# Redesigning a minibinder against an actinomycete recombinase-domain protein

A phenylalanine stands out from a helix of the target, with arginines and a lysine along the same stretch and a loop and strand nearby. The target is a resolvase/invertase-type recombinase catalytic domain-containing protein from Actinomycetes, possibly just one domain of it. The binder is a helical miniprotein of 63 residues. All structures and all effects on binding described here are computed, not measured.

Target sequence: MSRLYLDEHKARGYIVVATEVADADVTSVRRDVMSLRMKGQSRIHFTKESDRRRRVILSELIRTGVRSHVYVSSAKHDEVARDECLSALIGDVSRLGVTHIVLERDDSIVKFDRRILFREIAAQGLGPSAIQYSHERSRDEPLLWISDAIAWSYGRGGEWRDRIDPLCTSIKVVP

Starting binder: MRRYSDAEADRIMADLERRFDALAAAGDSDGQDELLFEHHQRVANPRVWALILRLYERLGRQE

Backbone model:
């Protein structure tokens, strides 16, 4: 079984990245990601890294073997865009043996996320315990940094889009 | 997560609606959200699940 770690980025569209990590690999991948920090750095903020650091980080993420699903919406309103991305995500993961979704916590959107996720899981005909979801702060869950890095790189385009290609299992424009 | 009898589900549903409505009357939409989220995680019963969906829809309309 596996877990998803989800973050978003807004750049020429609304981008949601869900990184899939097998339950057996969670501890080792988390450790690998934490090892990428510079001395004195508490977490990786990909948008604040130099391009040299970004290339190193992405190369190391590829070596971990994690796989990510990318959803992109061009809807003008962020809530509509996020709804479209989360809806497509739940449609996909019901078939993949995913049992947990960890979202980056933003207090202003927790209620929105909970309502949409519950609606979509119910619409798939899944039982109450089929998929669980929680919101974690980035500082408390290093696996979210992977999705942050991929979302930024996708939005930036060019070289960065090319570099994350080995990490992306699927890329979907939604709805 | 455990399954509940029909009588247990009826009691949970009545309590859930009562508490949801009390929080609505108090203007506590954050409390309404938390109430529904907690029950979603703990209750494996289709009728309770359907009620939670309806209450989420009501909460969304309160805005």
């Amino acid at each position: 079984m596996s877990r998803l770690y989800l973050d978003e980025h807004k750049a020429r569209g609304y981008i949601v990245v869900a990184t899939e990590v097998a339950d057996a690999d969670v501890t080792s991948v988390r450790r690998d990601v934490m090892s990428l920090r510079m001395k004195g750095q508490s977490r990786i903020h990909f948008t604040k890294e130099s391009d040299r650091r970004r290339r190193v980080i992405l190369s190391e993420l590829i070596r971990t073997g994690v796989r990510s699903h990318v959803y992109v919406s061009s809807a003008k309103h962020d809530e509509v865009a996020r709804d479209e991305c989360l809806s497509a995500l739940i449609g996909d993961v019901s078939r993949l043996g995913v049992t947990h979704i960890v979202l980056e916590r933003d207090d202003s959107i927790v209620k929105f996320d909970r309502r949409i996720l519950f609606r979509e899981i119910a619409a798939q005909g899944l039982g109450p315990s089929a998929i669980q979801y929680s919101h974690e702060r980035s500082r408390d869950e290093p696996l979210l940094w992977i999705s942050d890095a991929i979302a930024w790189s996708y939005g930036r385009g060019g070289e960065w889009r090319d570099r994350i290609d080995p990490l992306c299992t699927s890329i979907k424009v939604v709805p | 997560m455990r399954r509940y009898s029909d009588a247990e589900a009826d009691r949970i549903m009545a309590d859930l609606e009562r508490r949801f409505d009390a929080l609505a009357a108090a203007g506590d939409s954050d409390g309404q959200d938390e109430l529904l989220f907690e029950h979603h995680q703990r209750v494996a019963n289709p009728r309770v699940w359907a009620l939670i969906l309806r209450l989420y829809e009501r909460l969304g309309r309160q805005e």

The phenylalanine is target F118, and its helix also carries K111, R114, R115 and R119. The target's G127, P128 and S129 lie in the loop, and Q132 and Y133 in the strand. The binder faces this site with helices 2 and 3. Each variant is built from, and compared with, the best design so far, called the reference. Changes always refer to binder residues.

## 1. F37->I + A44->R

For binding to the target, F37->I + A44->R is predicted to be highly detrimental. In the reference, F37 on helix 2 packs against target R114 and Y133, while A44, in a loop, makes no lasting contact. The variant cannot be placed reliably on the target. Isoleucine lacks the flat face of a ring, and arginine adds positive charge near a basic site, so either could be responsible.

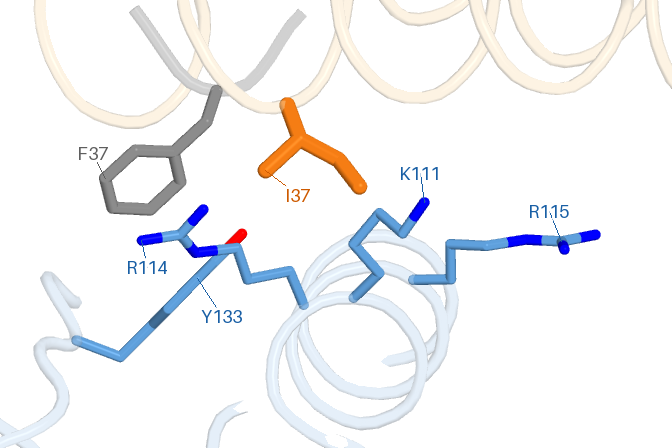
F37->I beside target K111, R114, R115 and Y133, with the old side chain in gray, the new one in orange and target residues in blue. These views use one predicted model apiece and draw its polar contacts as dashes; the text follows the consensus of the predictions, so the two can differ.

## 2. F37->L + W49->R

In the calculations, F37->L + W49->R appears to compromise binding severely. No dependable complex emerges. Leucine keeps position 37 hydrophobic but removes its ring. On helix 3, W49 lies against target F118 and P128, nonpolar partners that probably suit a broad indole better than a charged arginine.

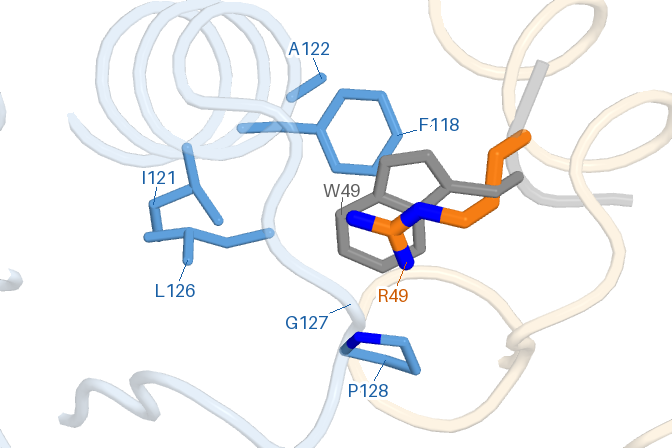
W49->R near target F118, G127 and P128.

## 3. S29->A + H40->L

The predicted affinity conferred by S29->A + H40->L trails that of the reference by a wide margin. Both positions are on helix 2, where S29 hydrogen-bonds to target K111 and H40 rests against F118 and Y133. Each change removes a polar group, but with the variant's placement uncertain, neither can be singled out.

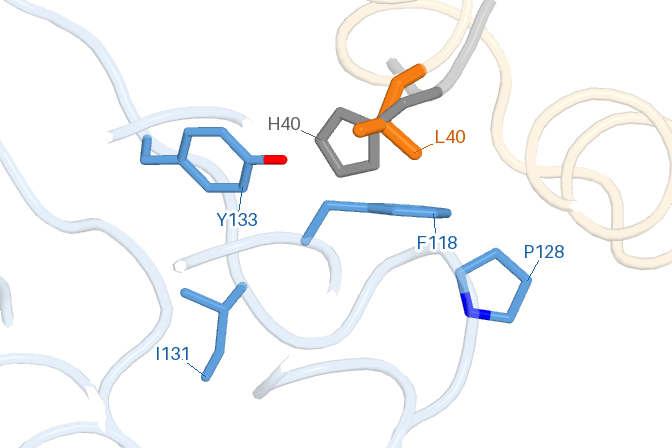
H40->L near target F118, P128 and Y133.

## 4. L53->K + Y56->F

When L53->K + Y56->F is introduced, the modelled complex is much weaker. Its geometry is also unresolved. In the reference these helix 3 residues both touch target F118, with L53 also reaching R119 and Y56 reaching R115. Lysine brings a charge toward the arginines and phenylalanine drops the tyrosine hydroxyl; this variant cannot separate the two effects.

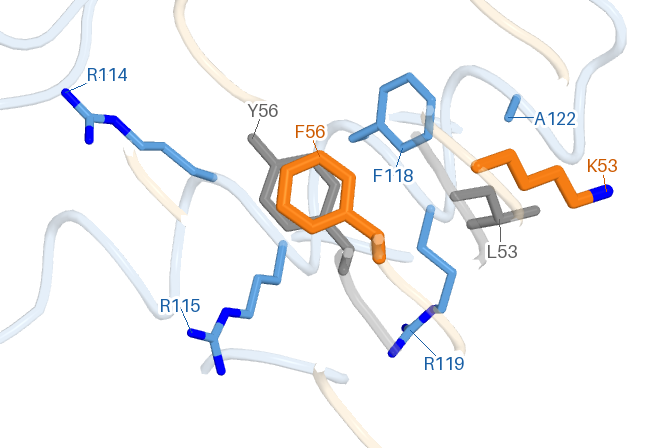
L53->K + Y56->F near target R115, F118 and R119.

## 5. F37->Q + I52->V

F37->Q + I52->V is expected to render the binder far less potent than the reference. No credible binding arrangement is found. Glutamine puts a polar amide where the ring meets target R114 and Y133, and valine shortens the helix 3 side chain that touches F118. Both plausibly reduce nonpolar packing.

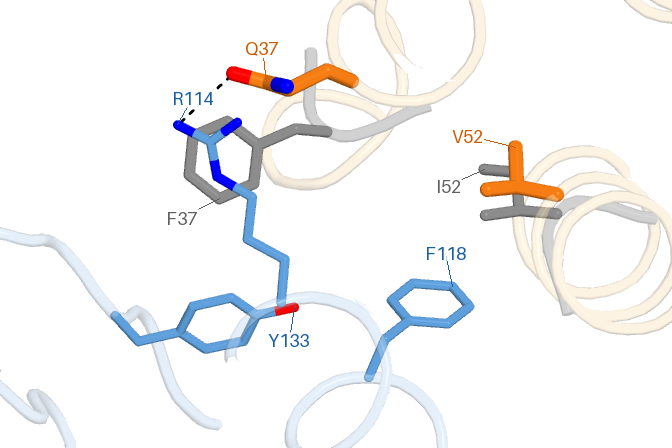
F37->Q + I52->V near target R114, F118 and Y133.

## 6. A44->F + L53->M

By prediction, the A44->F + L53->M variant may well bind less tightly than the reference. Methionine is a more flexible substitute for the leucine that meets target F118 and R119, and phenylalanine adds bulk at a loop position with no regular partner. The variant's position on the target is uncertain, and the original contacts offer no clear explanation.

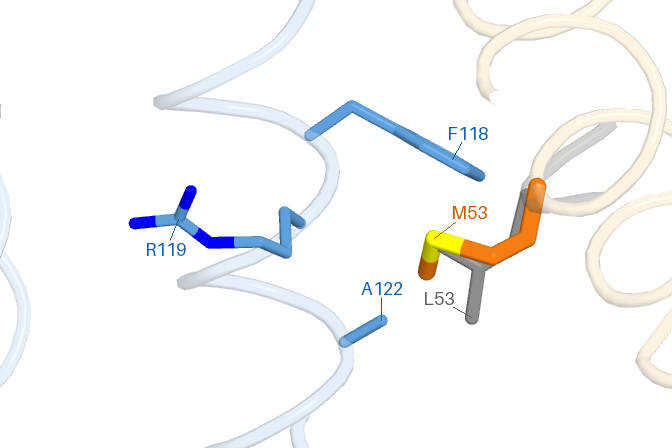
L53->M near target F118 and R119.

## 7. V43->Y + L53->V

For binding, V43->Y + L53->V is computed to be detrimental. Again there is no trustworthy placement. V43, in a loop, only grazes target P128, and a tyrosine may not fit there. Valine at 53 has less reach toward F118 and R119 and is less favorable in a helix than leucine.

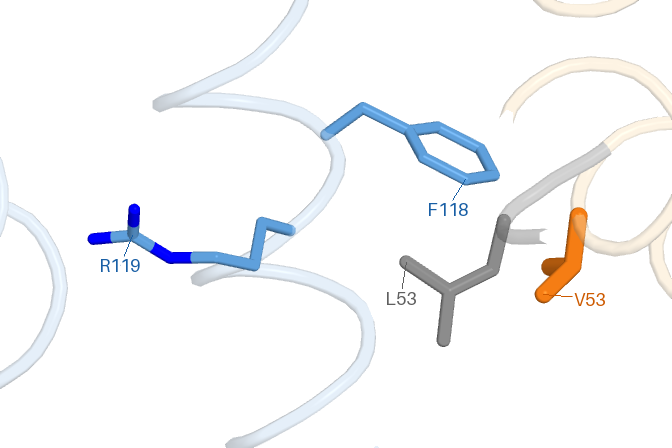
L53->V near target F118 and R119.

## 8. D33->E + A44->L

As modelled, D33->E + A44->L appears to compromise binding heavily. D33 on helix 2 packs against target K111 and forms a salt bridge with R114. Glutamate keeps the charge but carries it farther out, which might spoil the fit. The larger loop residue at 44 could equally be at fault, since the variant yields no reliable structure to inspect.

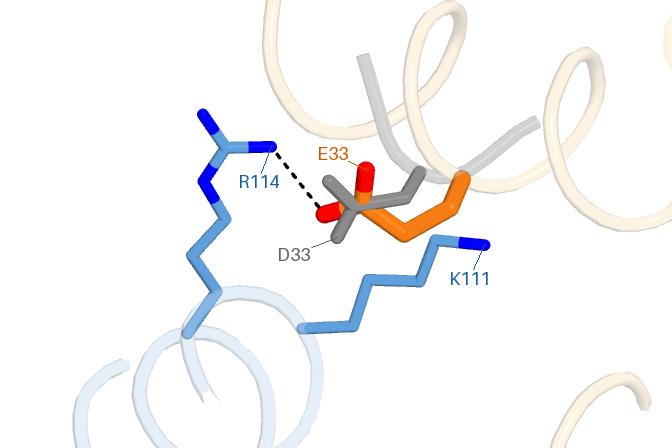
D33->E near target K111 and R114.

## 9. E34->D + L53->K

The predicted affinity conferred by E34->D + L53->K roughly equals that of the reference, which is retained. On helix 2, D34 preserves the salt bridge that E34 makes with target R114. K53 still packs against F118, presumably through its hydrocarbon stem, but no longer touches R119. Elsewhere, binder Q41 gains packing with target Q132 and hydrogen bonds to Q132 and the Y133 backbone, while S29 loses its bond to K111.

These gains and losses may cancel. Since lysine at 53 is tolerated here, suspicion in variant 4 shifts toward Y56->F, although the differing partner changes prevent a firm conclusion.

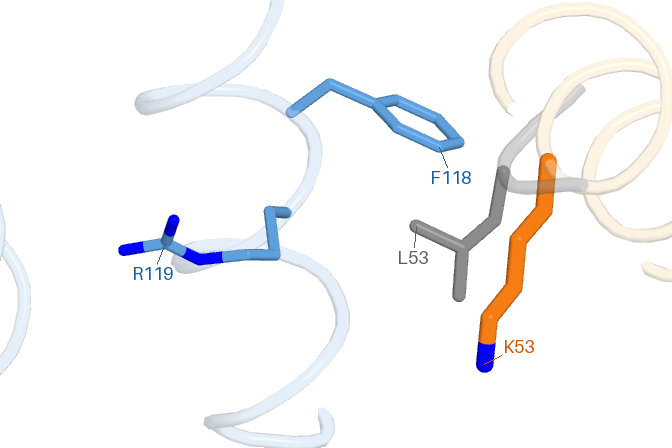
L53->K beside target F118 and R119.

## 10. D30->M + Y56->G

When D30->M + Y56->G is introduced, the predicted complex is far weaker. The binder has no well-defined position on the target. Methionine cannot reproduce the salt bridge from D30, on helix 2, to target K111. Glycine removes the whole side chain that lies against R115 and F118, and may also loosen helix 3.

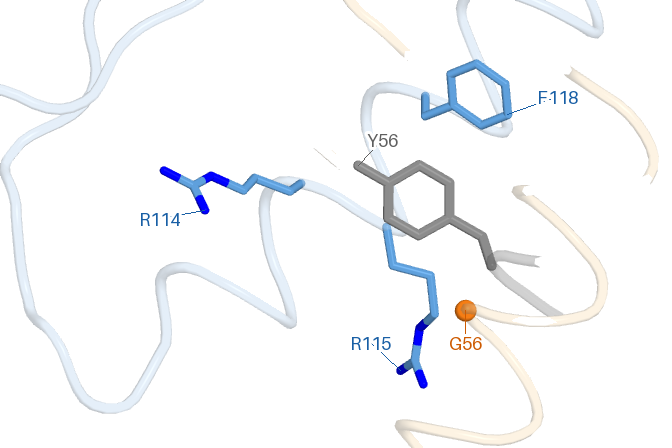
Y56->G near target R114, R115 and F118.

## 11. S29->W + D30->Q

S29->W + D30->Q is predicted to make the binder less potent than the reference. Both original residues engage target K111, one by a hydrogen bond and the other by a salt bridge. Swapping a small hydroxyl for a bulky ring and an acid for a neutral amide probably serves that lysine poorly, though the new contacts cannot be established.

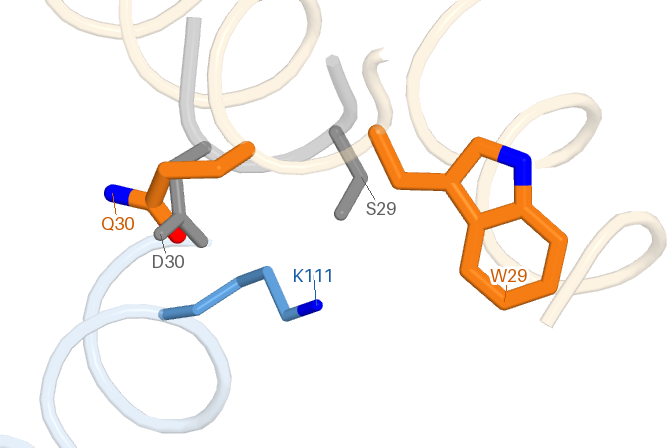
S29->W + D30->Q near target K111.

## 12. D33->S + H40->N

The D33->S + H40->N variant is expected to bind more tightly, and it becomes the reference. S33 still packs against target K111, and a hydrogen bond to R114 replaces the salt bridge. N40 keeps the contact with F118 and now hydrogen-bonds to Y133, where histidine simply packed.

Compact polar side chains may fit this face of helix 2 better, and E34 remains available to pair with R114. Neither change is tested alone, so the gain belongs to the pair, and both are carried forward.

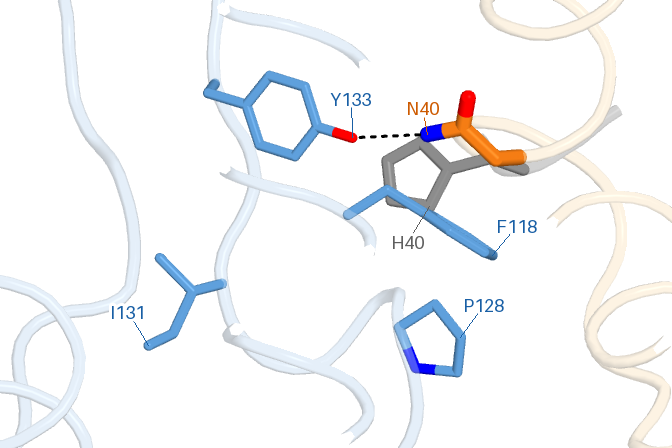
H40->N beside target F118, P128 and Y133.

## 13. F37->R + I52->V

For binding, F37->R + I52->V is predicted to be strongly detrimental. No convincing complex forms in the model. Arginine at 37 would face target R114, setting like charges together, while valine again trims the contact with F118. Every replacement of F37 so far accompanies a large predicted loss, whatever the partner change, which suggests that the ring matters.

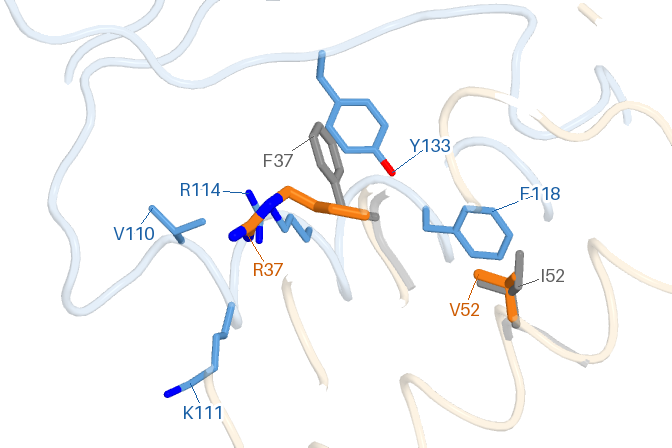
F37->R + I52->V, laid onto the earlier design's pose, near target R114, F118 and Y133.

## 14. W49->H + G60->W

Computationally, W49->H + G60->W appears to compromise binding greatly. In the current reference W49 spans target F118, G127 and P128, a surface that the smaller, more polar histidine probably covers less well. G60, farther along helix 3, just brushes R115, and tryptophan might crowd it. The variant's placement is too uncertain to decide between these explanations.

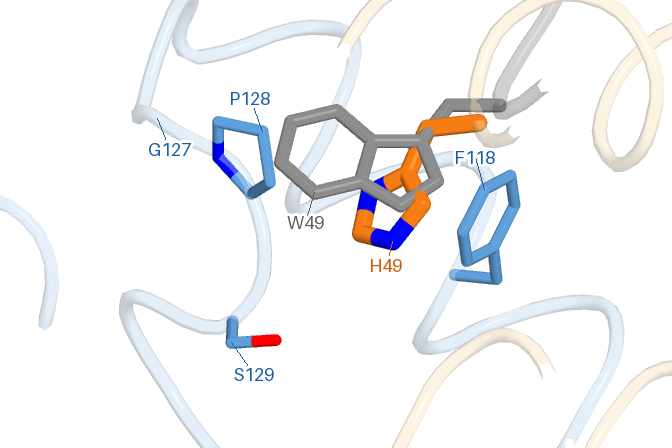
W49->H near target F118, G127, P128 and S129.

## 15. H39->T + G60->A

The predicted affinity conferred by H39->T + G60->A far exceeds that of the reference, and this variant takes its place, keeping S33 and N40. A60 packs against target R115, which glycine scarcely reaches. Alanine also favors a helix more than glycine does, so it may steady helix 3.

Position 39, on helix 2, has no persistent target contact before or after, but an indirect contribution from threonine cannot be excluded. N40 loses its hydrogen bond to Y133, so that bond is evidently dispensable in this design.

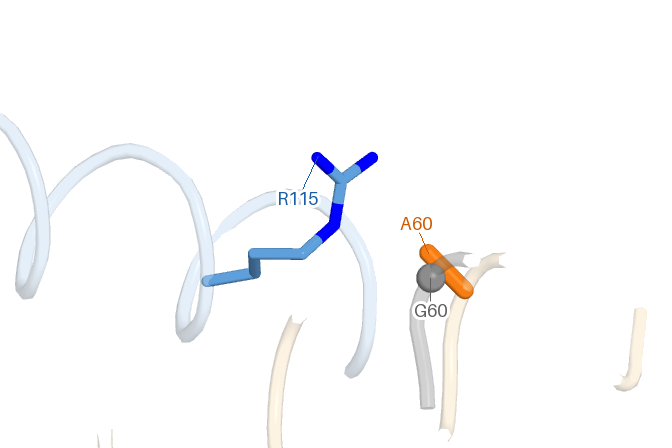
G60->A beside target R115.

## 16. Y56->Q + E57->Q

When Y56->Q + E57->Q is introduced, the computed complex is much weaker. In the new reference, Y56 packs against target R114, R115 and F118, and its helix 3 neighbor E57 forms a salt bridge with R115. The variant, which cannot be positioned with confidence, gives up both the ring and the charge, probably leaving R115 poorly matched.

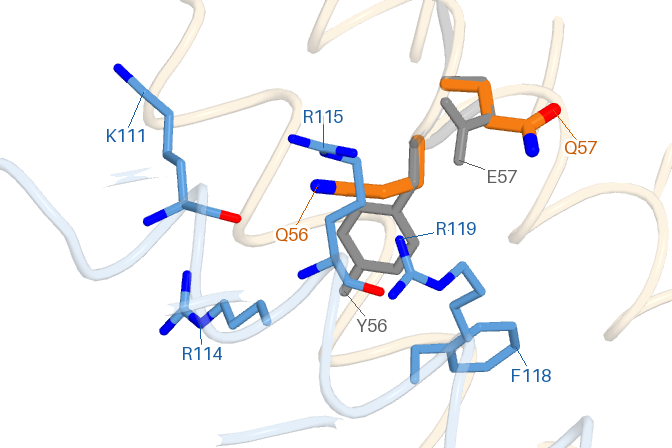
Y56->Q + E57->Q, laid onto the earlier design's pose, near target R114, R115 and F118.

## 17. I52->R + Y56->F

I52->R + Y56->F is expected to leave the binder far less potent than the reference. Its mode of binding is unresolved. Arginine places a charge where isoleucine meets the ring of target F118, a likely mismatch. Y56->F again accompanies a large loss, hinting at a role for the hydroxyl, although no hydrogen bond from it is identified.

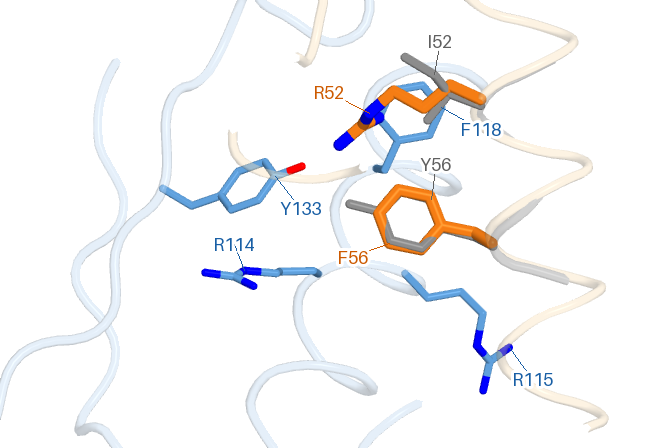
I52->R + Y56->F, laid onto the earlier design's pose, near target R114, R115, F118 and Y133.

## 18. D30->E + N40->M

According to the prediction, the D30->E + N40->M variant may well bind less tightly than the reference. E30 keeps the salt bridge to target K111 and adds packing against it. M40 touches P128 and Y133 as well as F118. The contacts do not explain the decline; longer, more flexible side chains may cost more to hold in place than their extra packing repays.

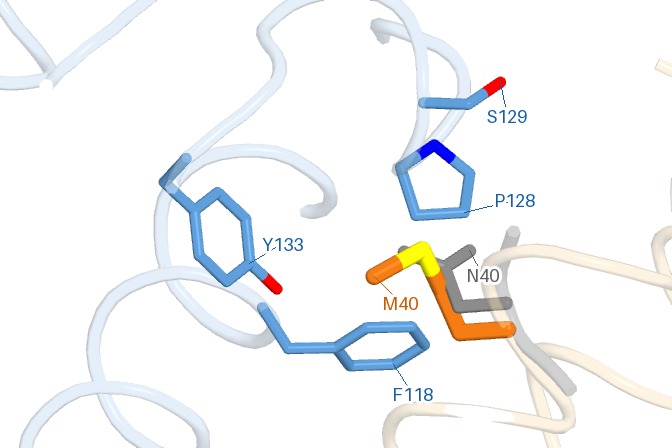
N40->M beside target F118, P128 and Y133.

## What the target asks of a binder

The best design is variant 15, which carries D33->S + H39->T + H40->N + G60->A. It has a confidently modelled interface and is predicted to bind far better than the starting binder.

Final binder: MRRYSDAEADRIMADLERRFDALAAAGDSDGQSELLFETNQRVANPRVWALILRLYERLARQE

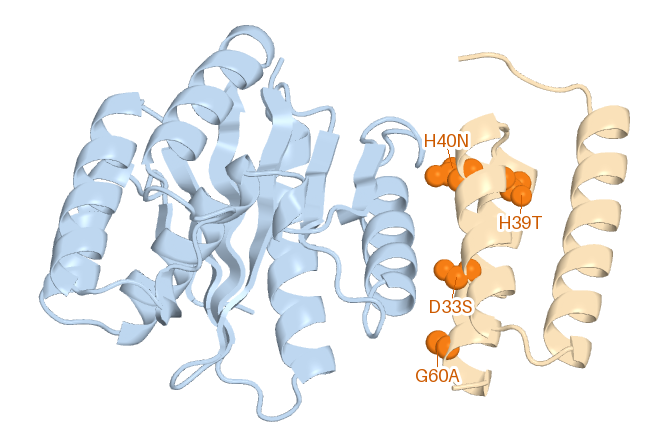
The whole final complex, with the target in pale blue, the binder in pale orange and the side chains that differ from the start as orange spheres.

The predictions favor a largely nonpolar cradle for target F118, formed by binder W49, I52, L53 and Y56, with W49 extending over G127 and P128. They also favor a phenylalanine at 37 against target R114 and Y133. Position 53 shows some latitude, accepting lysine in one combination.

Around this core, the favored design answers the target's positive charges with acids: binder D30 and the terminal E63 pair with K111, E34 with R114, and E57 with R115. Compact residues complete the fit, with polar serine at 33, asparagine at 40, and alanine at 60 against R115.

The predictions argue against replacing F37, W49 or Y56, shortening or charging I52, neutralizing D30 or E57, and enlarging loop residues 43 and 44 or positions 33 and 40. Because every variant combines changes, each of these preferences is an inference, best supported where it recurs with different partners.